# An antibody Fv against a putative transcriptional regulator from Chromatiaceae

The surface covered by the binder combines a helical face with neighbouring strands and loops, and offers basic, aromatic and small polar side chains. It belongs to a putative transcriptional regulator from Chromatiaceae, of which the sequence here may be a single domain. The binder is an antibody Fv, numbered sequentially along each chain. All structures are models, so every effect on binding is a prediction and not a measurement.

Target sequence: MKPTYRLVRLAEGMGRTGLGRSAFYAAISDGFLPKPVKLGRASAWPEHELDSVVAAMIRGDSPELLRDLVRRLHAERAHCGRDIAMPG

Starting design: VH: EVQLLESGGGLVQPGGSLRLSCAASGFTFSDYAMSWVRQAPGKGLEWVSAIIGSGSKTYYADSVKGRFTISRDNSKNTLYLQMNSLRAEDTAVYYCVKDLEEDSWDDGPTLDSWGRGTTVTVSS VL: QSVLTQPPSVSEAPGQRVTIACSGSSSNLRGALISWYQQLPGKAPTLLIYYNFERASGVSDRFSGSKSGTSASLAISGLQSEDEADYYCAAPDSSTKTFVFGGGTKVTVL

In silico complex, binder last:
């Protein structure tokens, strides 16, 4: 089943995470939220990435686990939406 | 396309007064906070004052509190700085600066677009 | 004295990378949104970076901002002669409702 992809802008991202602007950008800088993707000048965030981090926050994951999650989400971006042929 | 044109600078004696103006165009003036930033000769940047888009809140650096008054006239797209009780250390280029936001004080100013500046010299 | 400390100068060869540190003397920097400004000789300053890492309109991706804890950094990659300028970091102090620039860093291209 292919996931549905959606990009959200700053106001919606702040609403989803419950963070004010300064806290939202501080969390990105500290590695607890994913960096935005750029749409020209505009910043947007993949919905599923924000949702994954919110879920981790609800679980009470440690700061180290949150940073590991964000690194993995960033790494997965290179293959987003690509069907990866399985060998054999 | 944002244009900010400062005027009103000049030579003044200590204890004197000047009023700086900044004519704004190329954006909806009332949607953005504005700041004054100054730079003394050969020195770095010093933020002086800010005013939110509506004009209802103003902020000042400690060095100018009680002597300087920031104001705006949104019907004329003009920012002002009334400078009283001027001192030698007020000598600087004064920049008019458009903020990126209407009211950003919780997050601090974001000094988006700058004018070319007007020079104030306070000397005996 | 500035609340924000920057090195007075940095220099590097063309094509190389230079990094300018900006550190605060107060705990307010930890939660503050940092911006960076470029001032070319004889010109008004221009906004380079805001919200810690967002590039202003028209700013090359050779410029990048980052923040970790109470320290912020501006990096310039692929250094060019037109990058010779003074660079200022800035941050609010929300408790006093003031805004502070660092002392500035002169970048020299060798």
């Amino acid at each position: 089943m292919k996931p549905t992809y959606r990009l959200v802008r700053l106001a919606e991202g702040m609403g989803r995470t419950g963070l004010g602007r300064s806290a939202f950008y501080a969390a990105i800088s500290d590695g607890f939220l994913p960096k935005p993707v750029k749409l020209g000048r505009a910043s947007a965030w993949p919905e599923h990435e924000l949702d994954s981090v919110v879920a981790a926050m609800i679980r009470g994951d440690s700061p180290e686990l949150l940073r590991d999650l964000v690194r993995r989400l960033h790494a997965e971006r290179a293959h987003c939406g690509r069907d990866i042929a399985m060998p054999g | 396309e944002v244009q900010l044109l400062e005027s009103g600078g000049g030579l003044v004696q200590p204890g004197g007064s000047l009023r700086l103006s900044c004519a704004a165009s190329g954006f909806t003036f009332s949607d953005y906070a504005m700041s004054w930033v100054r730079q003394a000769p050969g020195k770095g940047l010093e933020w002086v004052s800010a005013i939110i888009g509506s004009g209802s809140k103003t902020y000042y650096a400690d060095s100018v509190k009680g002597r300087f008054t920031i104001s705006r006239d949104n019907s004329k797209n003009t920012l002002y700085l009334q400078m009283n009780s001027l001192r030698a250390e007020d000598t600087a280029v004064y920049y008019c600066v458009k903020d990126l936001e209407e009211d950003s004080w919780d997050d601090g100013p974001t000094l988006d677009s700058w004018g070319r500046g007007t020079t104030v010299t306070v000397s005996s | 004295q500035s609340v924000l400390t920057q090195p007075p100068s940095v220099s590097e060869a063309p094509g190389q990378r230079v990094t300018i540190a900006c550190s605060g003397s107060s705990s307010n920097l930890r939660g503050a949104l940092i911006s960076w400004y470029q001032q070319l000789p004889g010109k008004a300053p221009t906004l380079l970076i805001y919200y810690n890492f967002e590039r202003a309109s028209g700013v090359s991706d050779r410029f990048s901002g980052s923040k970790s804890g109470t320290s912020a950094s501006l990096a310039i990659s692929g250094l060019q002669s037109e990058d010779e300028a003074d660079y200022y970091c800035a941050a609010p102090d929300s408790s006093t409702k003031t805004f502070v620039f660092g002392g500035g860093t002169k970048v020299t291209v060798l």

At the start, heavy-chain E101 and D107 in CDR-H3 form salt bridges with target R21. Light-chain L33 in CDR-L1 lies against target R21, S22 and Y25, while CDR-L2 stretches from the helix to target K38, R41 and S43. Each variant is compared with the parent, the best design up to that point.

## CDR-L2 and CDR-H3 along the target helix

The first variant combines two light-chain edits, F to Y at position 53 and E to G at position 54. Predicted binding is greatly reduced. In the parent, F53 rests on target Y25, I28 and P36, while E54 packs against Y25, hydrogen-bonds to Y25 and S43, and forms a salt bridge with K38. Glycine has no side chain for these contacts, and tyrosine brings a hydroxyl to a largely nonpolar patch. The variant has no reliable pose, and the two effects cannot be separated.

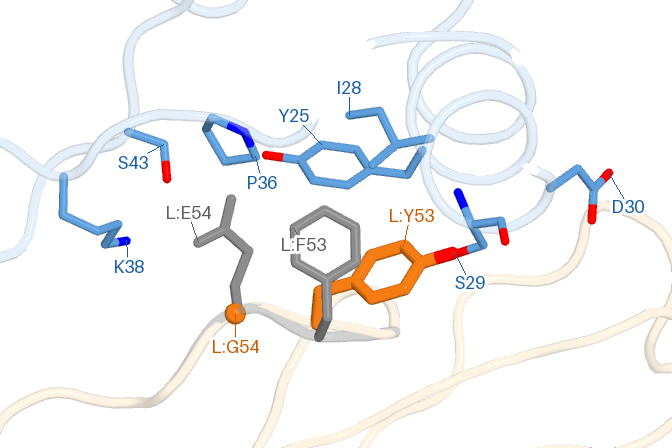
Light-chain F to Y at position 53 and E to G at position 54, overlaid on the parent's pose near target Y25, I28, P36, K38 and S43, with old side chains gray, new ones orange and target residues blue. Here and below, any dashes link polar atoms that lie close in one sampled model; the description keeps to bonds found in a majority of the models.

Pairing light-chain Y to F at position 51 with F to Y at position 53 gives a variant predicted to bind far more weakly. The parent's Y51 lies against target R21 and Y25. Both rings survive, with one hydroxyl removed and another added, yet the complex cannot be modelled with confidence. Either edit could be responsible.

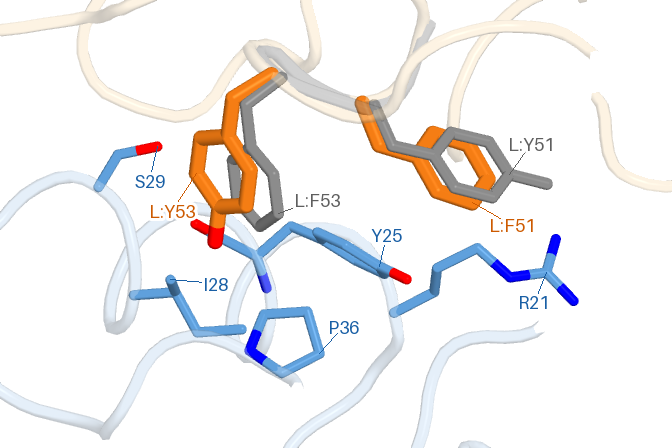
Light-chain Y to F at position 51 and F to Y at position 53, overlaid on the parent's pose beside target R21, Y25, I28, S29 and P36.

With light-chain E to Y at position 54 alone, predicted binding is sharply reduced. No dependable pose emerges, but a bulky neutral ring cannot replace the salt bridge to target K38 and may fit poorly between Y25 and S43.

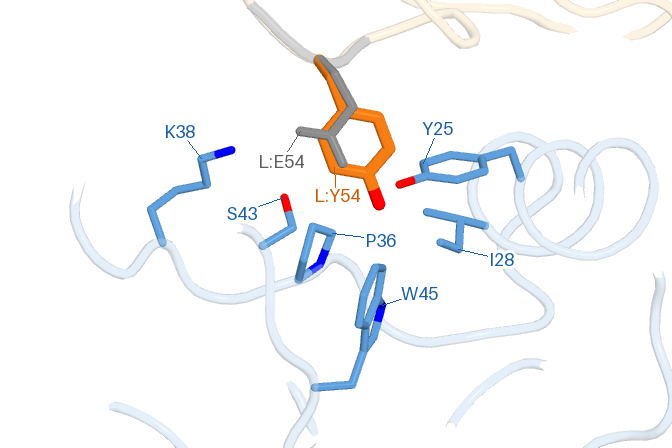
Light-chain E to Y at position 54, superimposed on the parent's pose among target Y25, P36, K38, S43 and W45.

The heavy-chain edit D to R at position 107 is predicted to weaken binding. The aspartate packs against target R21, pairs with its charge and hydrogen-bonds to S22. Arginine would put like charges together, a plausible explanation, although the variant's placement is uncertain.

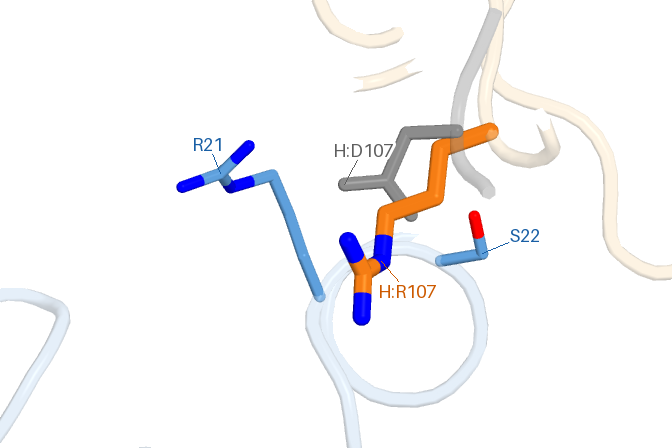
Heavy-chain D to R at position 107, overlaid on the parent's pose next to target R21 and S22.

After light-chain Y to E at position 51, predicted binding is much reduced. An acid might complement target R21, but it gives up the broad ring that lies against R21 and Y25. That loss is only an inferred cause, since the model settles on no trustworthy arrangement. The starting design remains the parent.

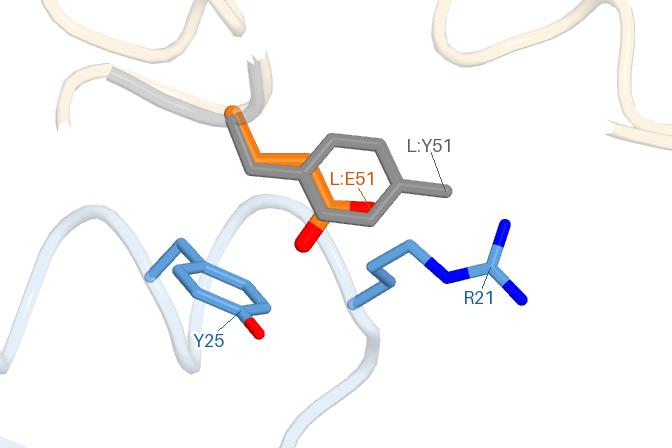
Light-chain Y to E at position 51, superimposed on the parent's pose beside target R21 and Y25.

## The rim of the interface and the heavy-chain loops

Heavy-chain S to D at position 104 and light-chain R to F at position 55 are made together, and predicted binding is improved. Neither original residue contacts the target steadily, nor does the new D104. F55, however, packs against target K38 and R41. The backbone of light-chain V59 also hydrogen-bonds to R41, while light-chain S57 loses its contacts there.

Replacing a positive charge with a ring that can lie along lysine and arginine side chains may suit this basic rim, but neither edit is tested alone. Both pass into the new parent.

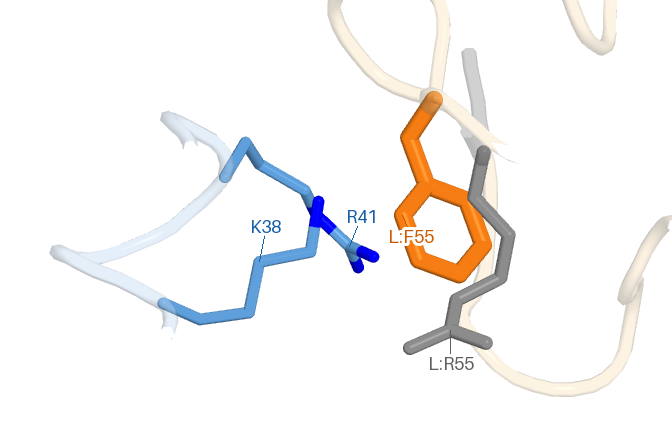
Light-chain R to F at position 55, with target K38 and R41.

A variant with heavy-chain D to I at position 99 is predicted to bind more tightly. This CDR-H3 position has no steady target contact before or after, but the loop engages target R21 differently. Heavy-chain D104 takes up a salt bridge to R21 as E101 and D107 lose theirs, and D107 gains hydrogen bonds to R21 involving the backbone of each residue. Isoleucine may therefore act by shaping the loop. The edit is carried forward.

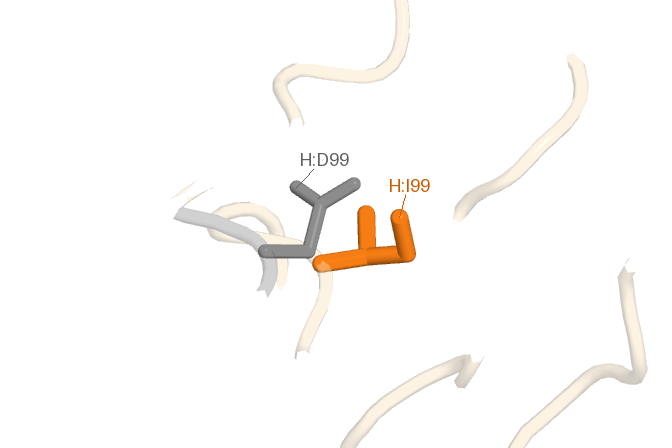
Heavy-chain D to I at position 99, with no target residue near enough to be shown.

Heavy-chain S to D at position 56 leaves predicted binding essentially unchanged. Neither side chain at this CDR-H2 position engages the target steadily, so the added charge appears to have no partner. The parent keeps serine.

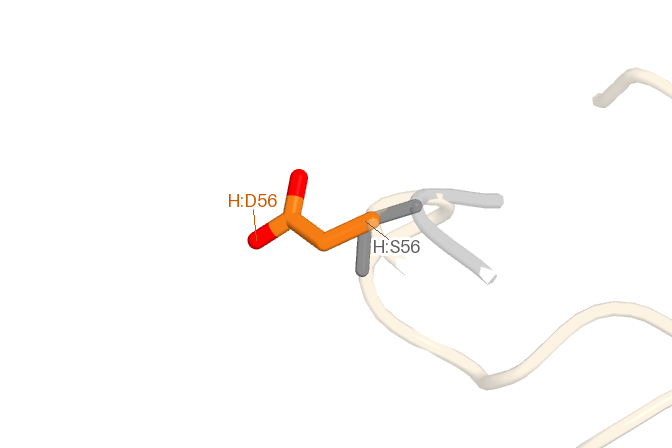
Heavy-chain S to D at position 56, with no target residue within the close-up's range.

## CDR-L2 and CDR-L3

For light-chain E to D at position 54, predicted binding is greatly reduced. Aspartate keeps the hydrogen bonds to target Y25 and S43 and the salt bridge to K38. Being one methylene shorter, however, it no longer packs against Y25, and neighbouring light-chain F55 loses contact with K38. The position seems to need glutamate's length as well as its charge.

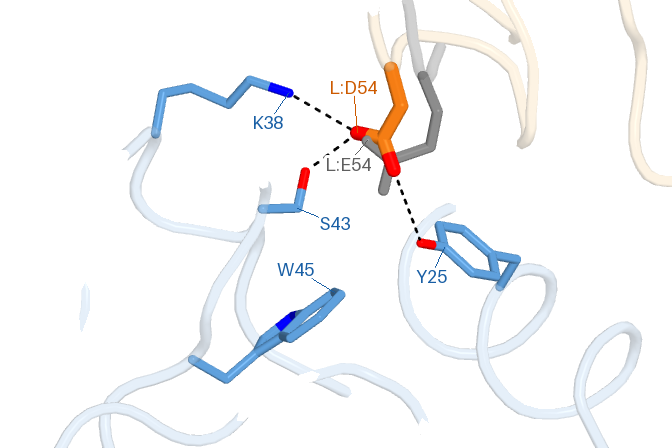
Light-chain E to D at position 54, with target Y25, K38, S43 and W45.

Light-chain Y to F at position 51, now made alone, is predicted to bind far more weakly. In the present parent, Y51 packs against target L10, R21 and Y25 and hydrogen-bonds to R21. Phenylalanine still lies against R21 and Y25 but loses L10 and the hydrogen bond. Heavy-chain D107 also loses its backbone-mediated hydrogen bonds to R21 and S22, although heavy-chain E101 regains its salt bridge. The hydroxyl may help hold R21 where CDR-H3 can meet it.

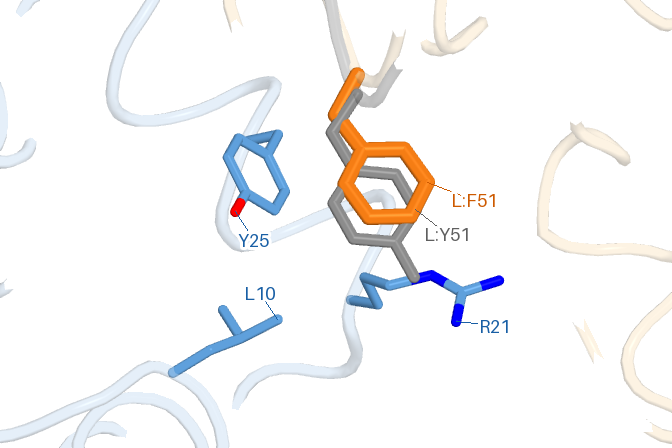
Light-chain Y to F at position 51, with target L10, R21 and Y25.

With light-chain P to F at position 92, predicted binding is improved. Neither residue at this CDR-L3 position touches the target steadily, and the salt bridge to target R21 simply moves from heavy-chain D104 to D103. These contacts do not explain the gain, though altered packing within the Fv is possible. This variant becomes the parent.

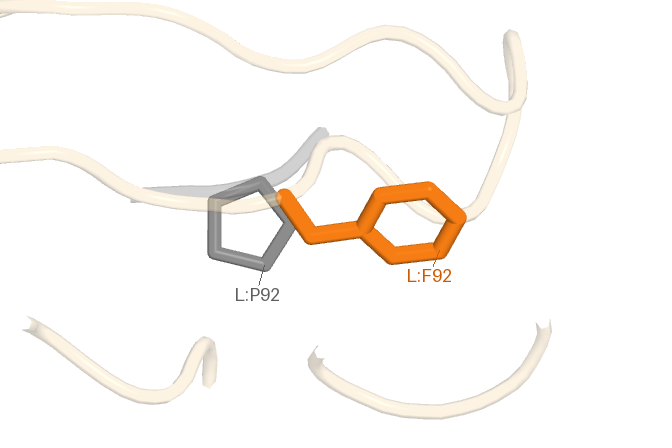
Light-chain P to F at position 92, with no target residue close enough to appear.

## Around target R21, S22 and Y25

Light-chain L to V at position 33 makes no appreciable difference to predicted binding. Leucine reaches target R21, S22 and Y25, whereas the shorter valine reaches only S22, and light-chain Y51 loses contact with L10. New hydrogen bonds from the heavy-chain G108 backbone to target S22 and from light-chain N52 to target S29 may compensate. Leucine is retained.

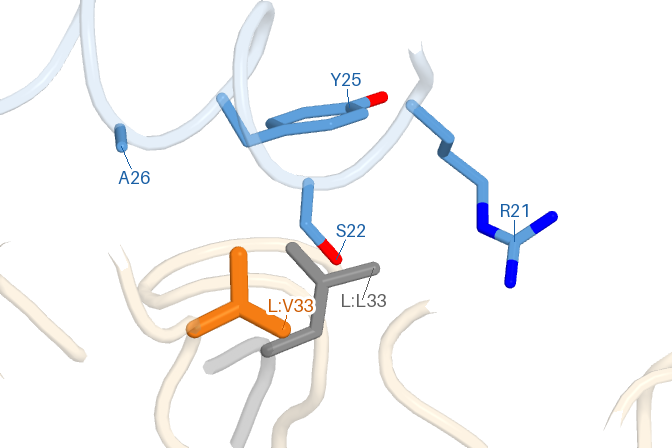
Light-chain L to V at position 33, with target R21, S22, Y25 and A26.

The heavy-chain edit E to Y at position 101 reduces predicted binding greatly. The parent's glutamate packs against target R21, though without a salt bridge. Tyrosine makes no steady target contact, and light-chain Y51 again loses L10. The edit removes a negative charge near R21, and the large ring may also disturb the arrangement there.

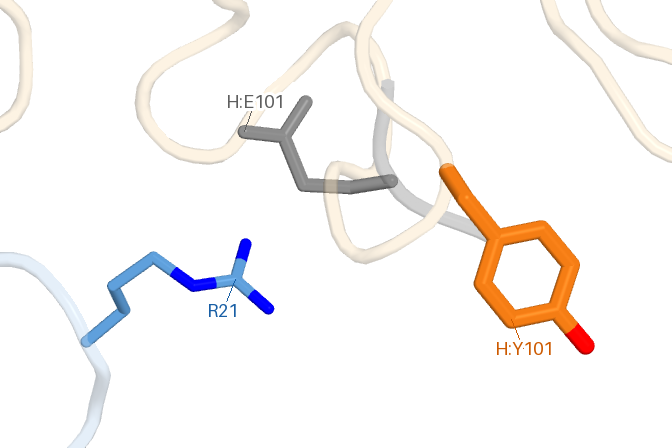
Heavy-chain E to Y at position 101, beside target R21.

After light-chain G to T at position 31, predicted binding is about the same. Glycine in this part of CDR-L1 only grazes target S22 and A26, while threonine packs against A26. There is apparently room for a small side chain but little to gain, and the edit is not kept.

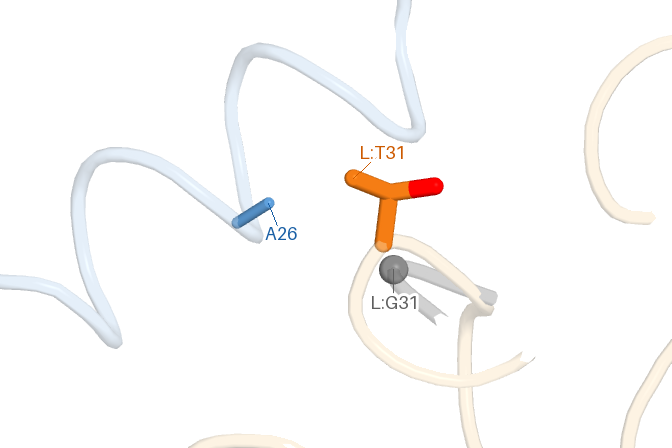
Light-chain G to T at position 31, beside target A26.

Light-chain Y to D at position 51 yields a variant predicted to bind much more weakly. Aspartate forms a salt bridge with target R21 and still touches Y25, but the packing against L10 and R21 is gone. Heavy-chain D103 also loses its salt bridge to R21, and heavy-chain D107 its packing there. Together with the glutamate and phenylalanine variants, this suggests that the position needs both ring and hydroxyl.

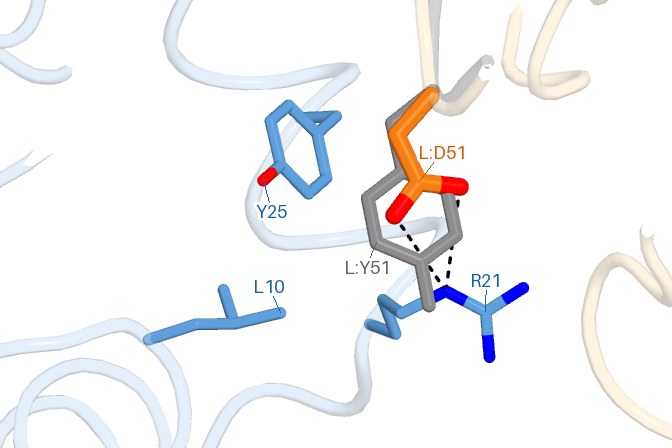
Light-chain Y to D at position 51, with target L10, R21 and Y25.

With heavy-chain E to N at position 101, predicted binding is reduced. Asparagine trades the packing against target R21 for a hydrogen bond. It costs less than tyrosine, perhaps because it stays in contact, but both results suggest a preference for a flexible acidic side chain.

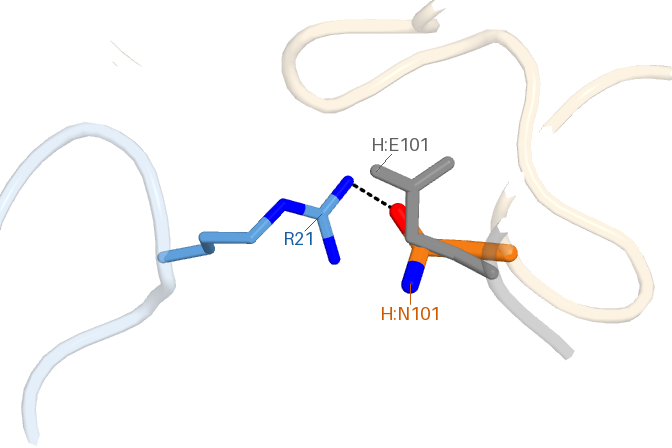
Heavy-chain E to N at position 101, beside target R21.

Light-chain E to M at position 54 is predicted to weaken binding severely. Methionine packs against target Y25 and P36 but loses the hydrogen bonds to Y25 and S43 and the salt bridge to K38. Elsewhere, light-chain L33 loses target R21 and light-chain Y51 loses L10. Heavy-chain D104 replaces D103 in the salt bridge to R21, and light-chain N52 gains a hydrogen bond to target S29.

Aspartate keeps the polar contacts without the packing, and methionine does the reverse. Of the residues tried, only glutamate supplies both.

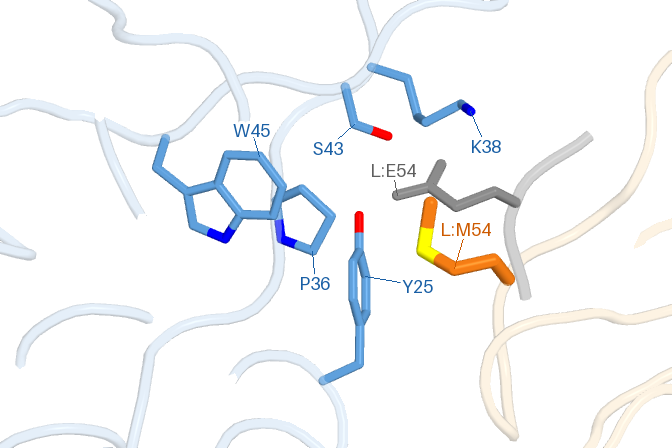
Light-chain E to M at position 54, with target Y25, P36, K38, S43 and W45.

## The interface as a whole

The best design carries heavy-chain D to I at position 99 and S to D at position 104, with light-chain R to F at position 55 and P to F at position 92. It is predicted to bind far more tightly than the starting design, and its interface is modelled with confidence.

Final design: VH: EVQLLESGGGLVQPGGSLRLSCAASGFTFSDYAMSWVRQAPGKGLEWVSAIIGSGSKTYYADSVKGRFTISRDNSKNTLYLQMNSLRAEDTAVYYCVKILEEDDWDDGPTLDSWGRGTTVTVSS VL: QSVLTQPPSVSEAPGQRVTIACSGSSSNLRGALISWYQQLPGKAPTLLIYYNFEFASGVSDRFSGSKSGTSASLAISGLQSEDEADYYCAAFDSSTKTFVFGGGTKVTVL

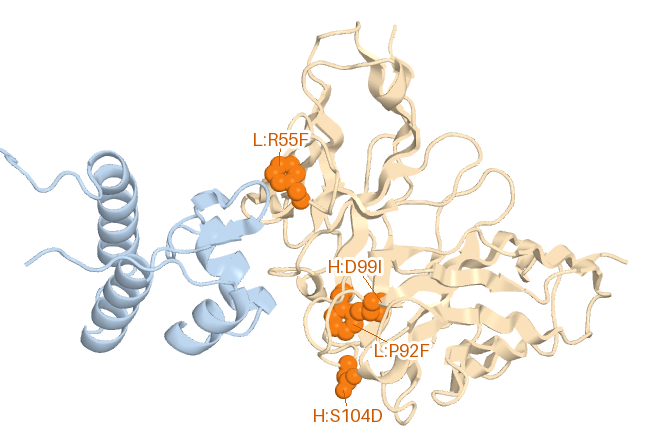
The final complex, with the target pale blue, the binder pale orange and the side chains that differ from the start as orange spheres.

The predictions favor an interface built around target R21 and Y25. Light-chain position 51 calls for tyrosine, packing against target L10, R21 and Y25 and hydrogen-bonding to R21. Light-chain position 54 calls for glutamate, which packs against target Y25 while bonding to Y25, S43 and K38. Between them, light-chain F53 covers target Y25, I28 and P36, although its replacement is never tested alone. Around target R21 and S22, the models favor an acidic CDR-H3, with heavy-chain E101 packing, D103 forming the salt bridge and D107 providing hydrogen bonds.

Beyond this core, the predictions favor light-chain F55 against target R41, introduced together with heavy-chain D104, and hydrophobic heavy-chain I99 and light-chain F92, which appear to act indirectly. Light-chain positions 31 and 33 and heavy-chain position 56 tolerate the edits tried. The edits to avoid are those that remove the ring or hydroxyl of light-chain Y51, shorten or neutralize light-chain E54, neutralize heavy-chain E101, or put a positive charge at heavy-chain position 107.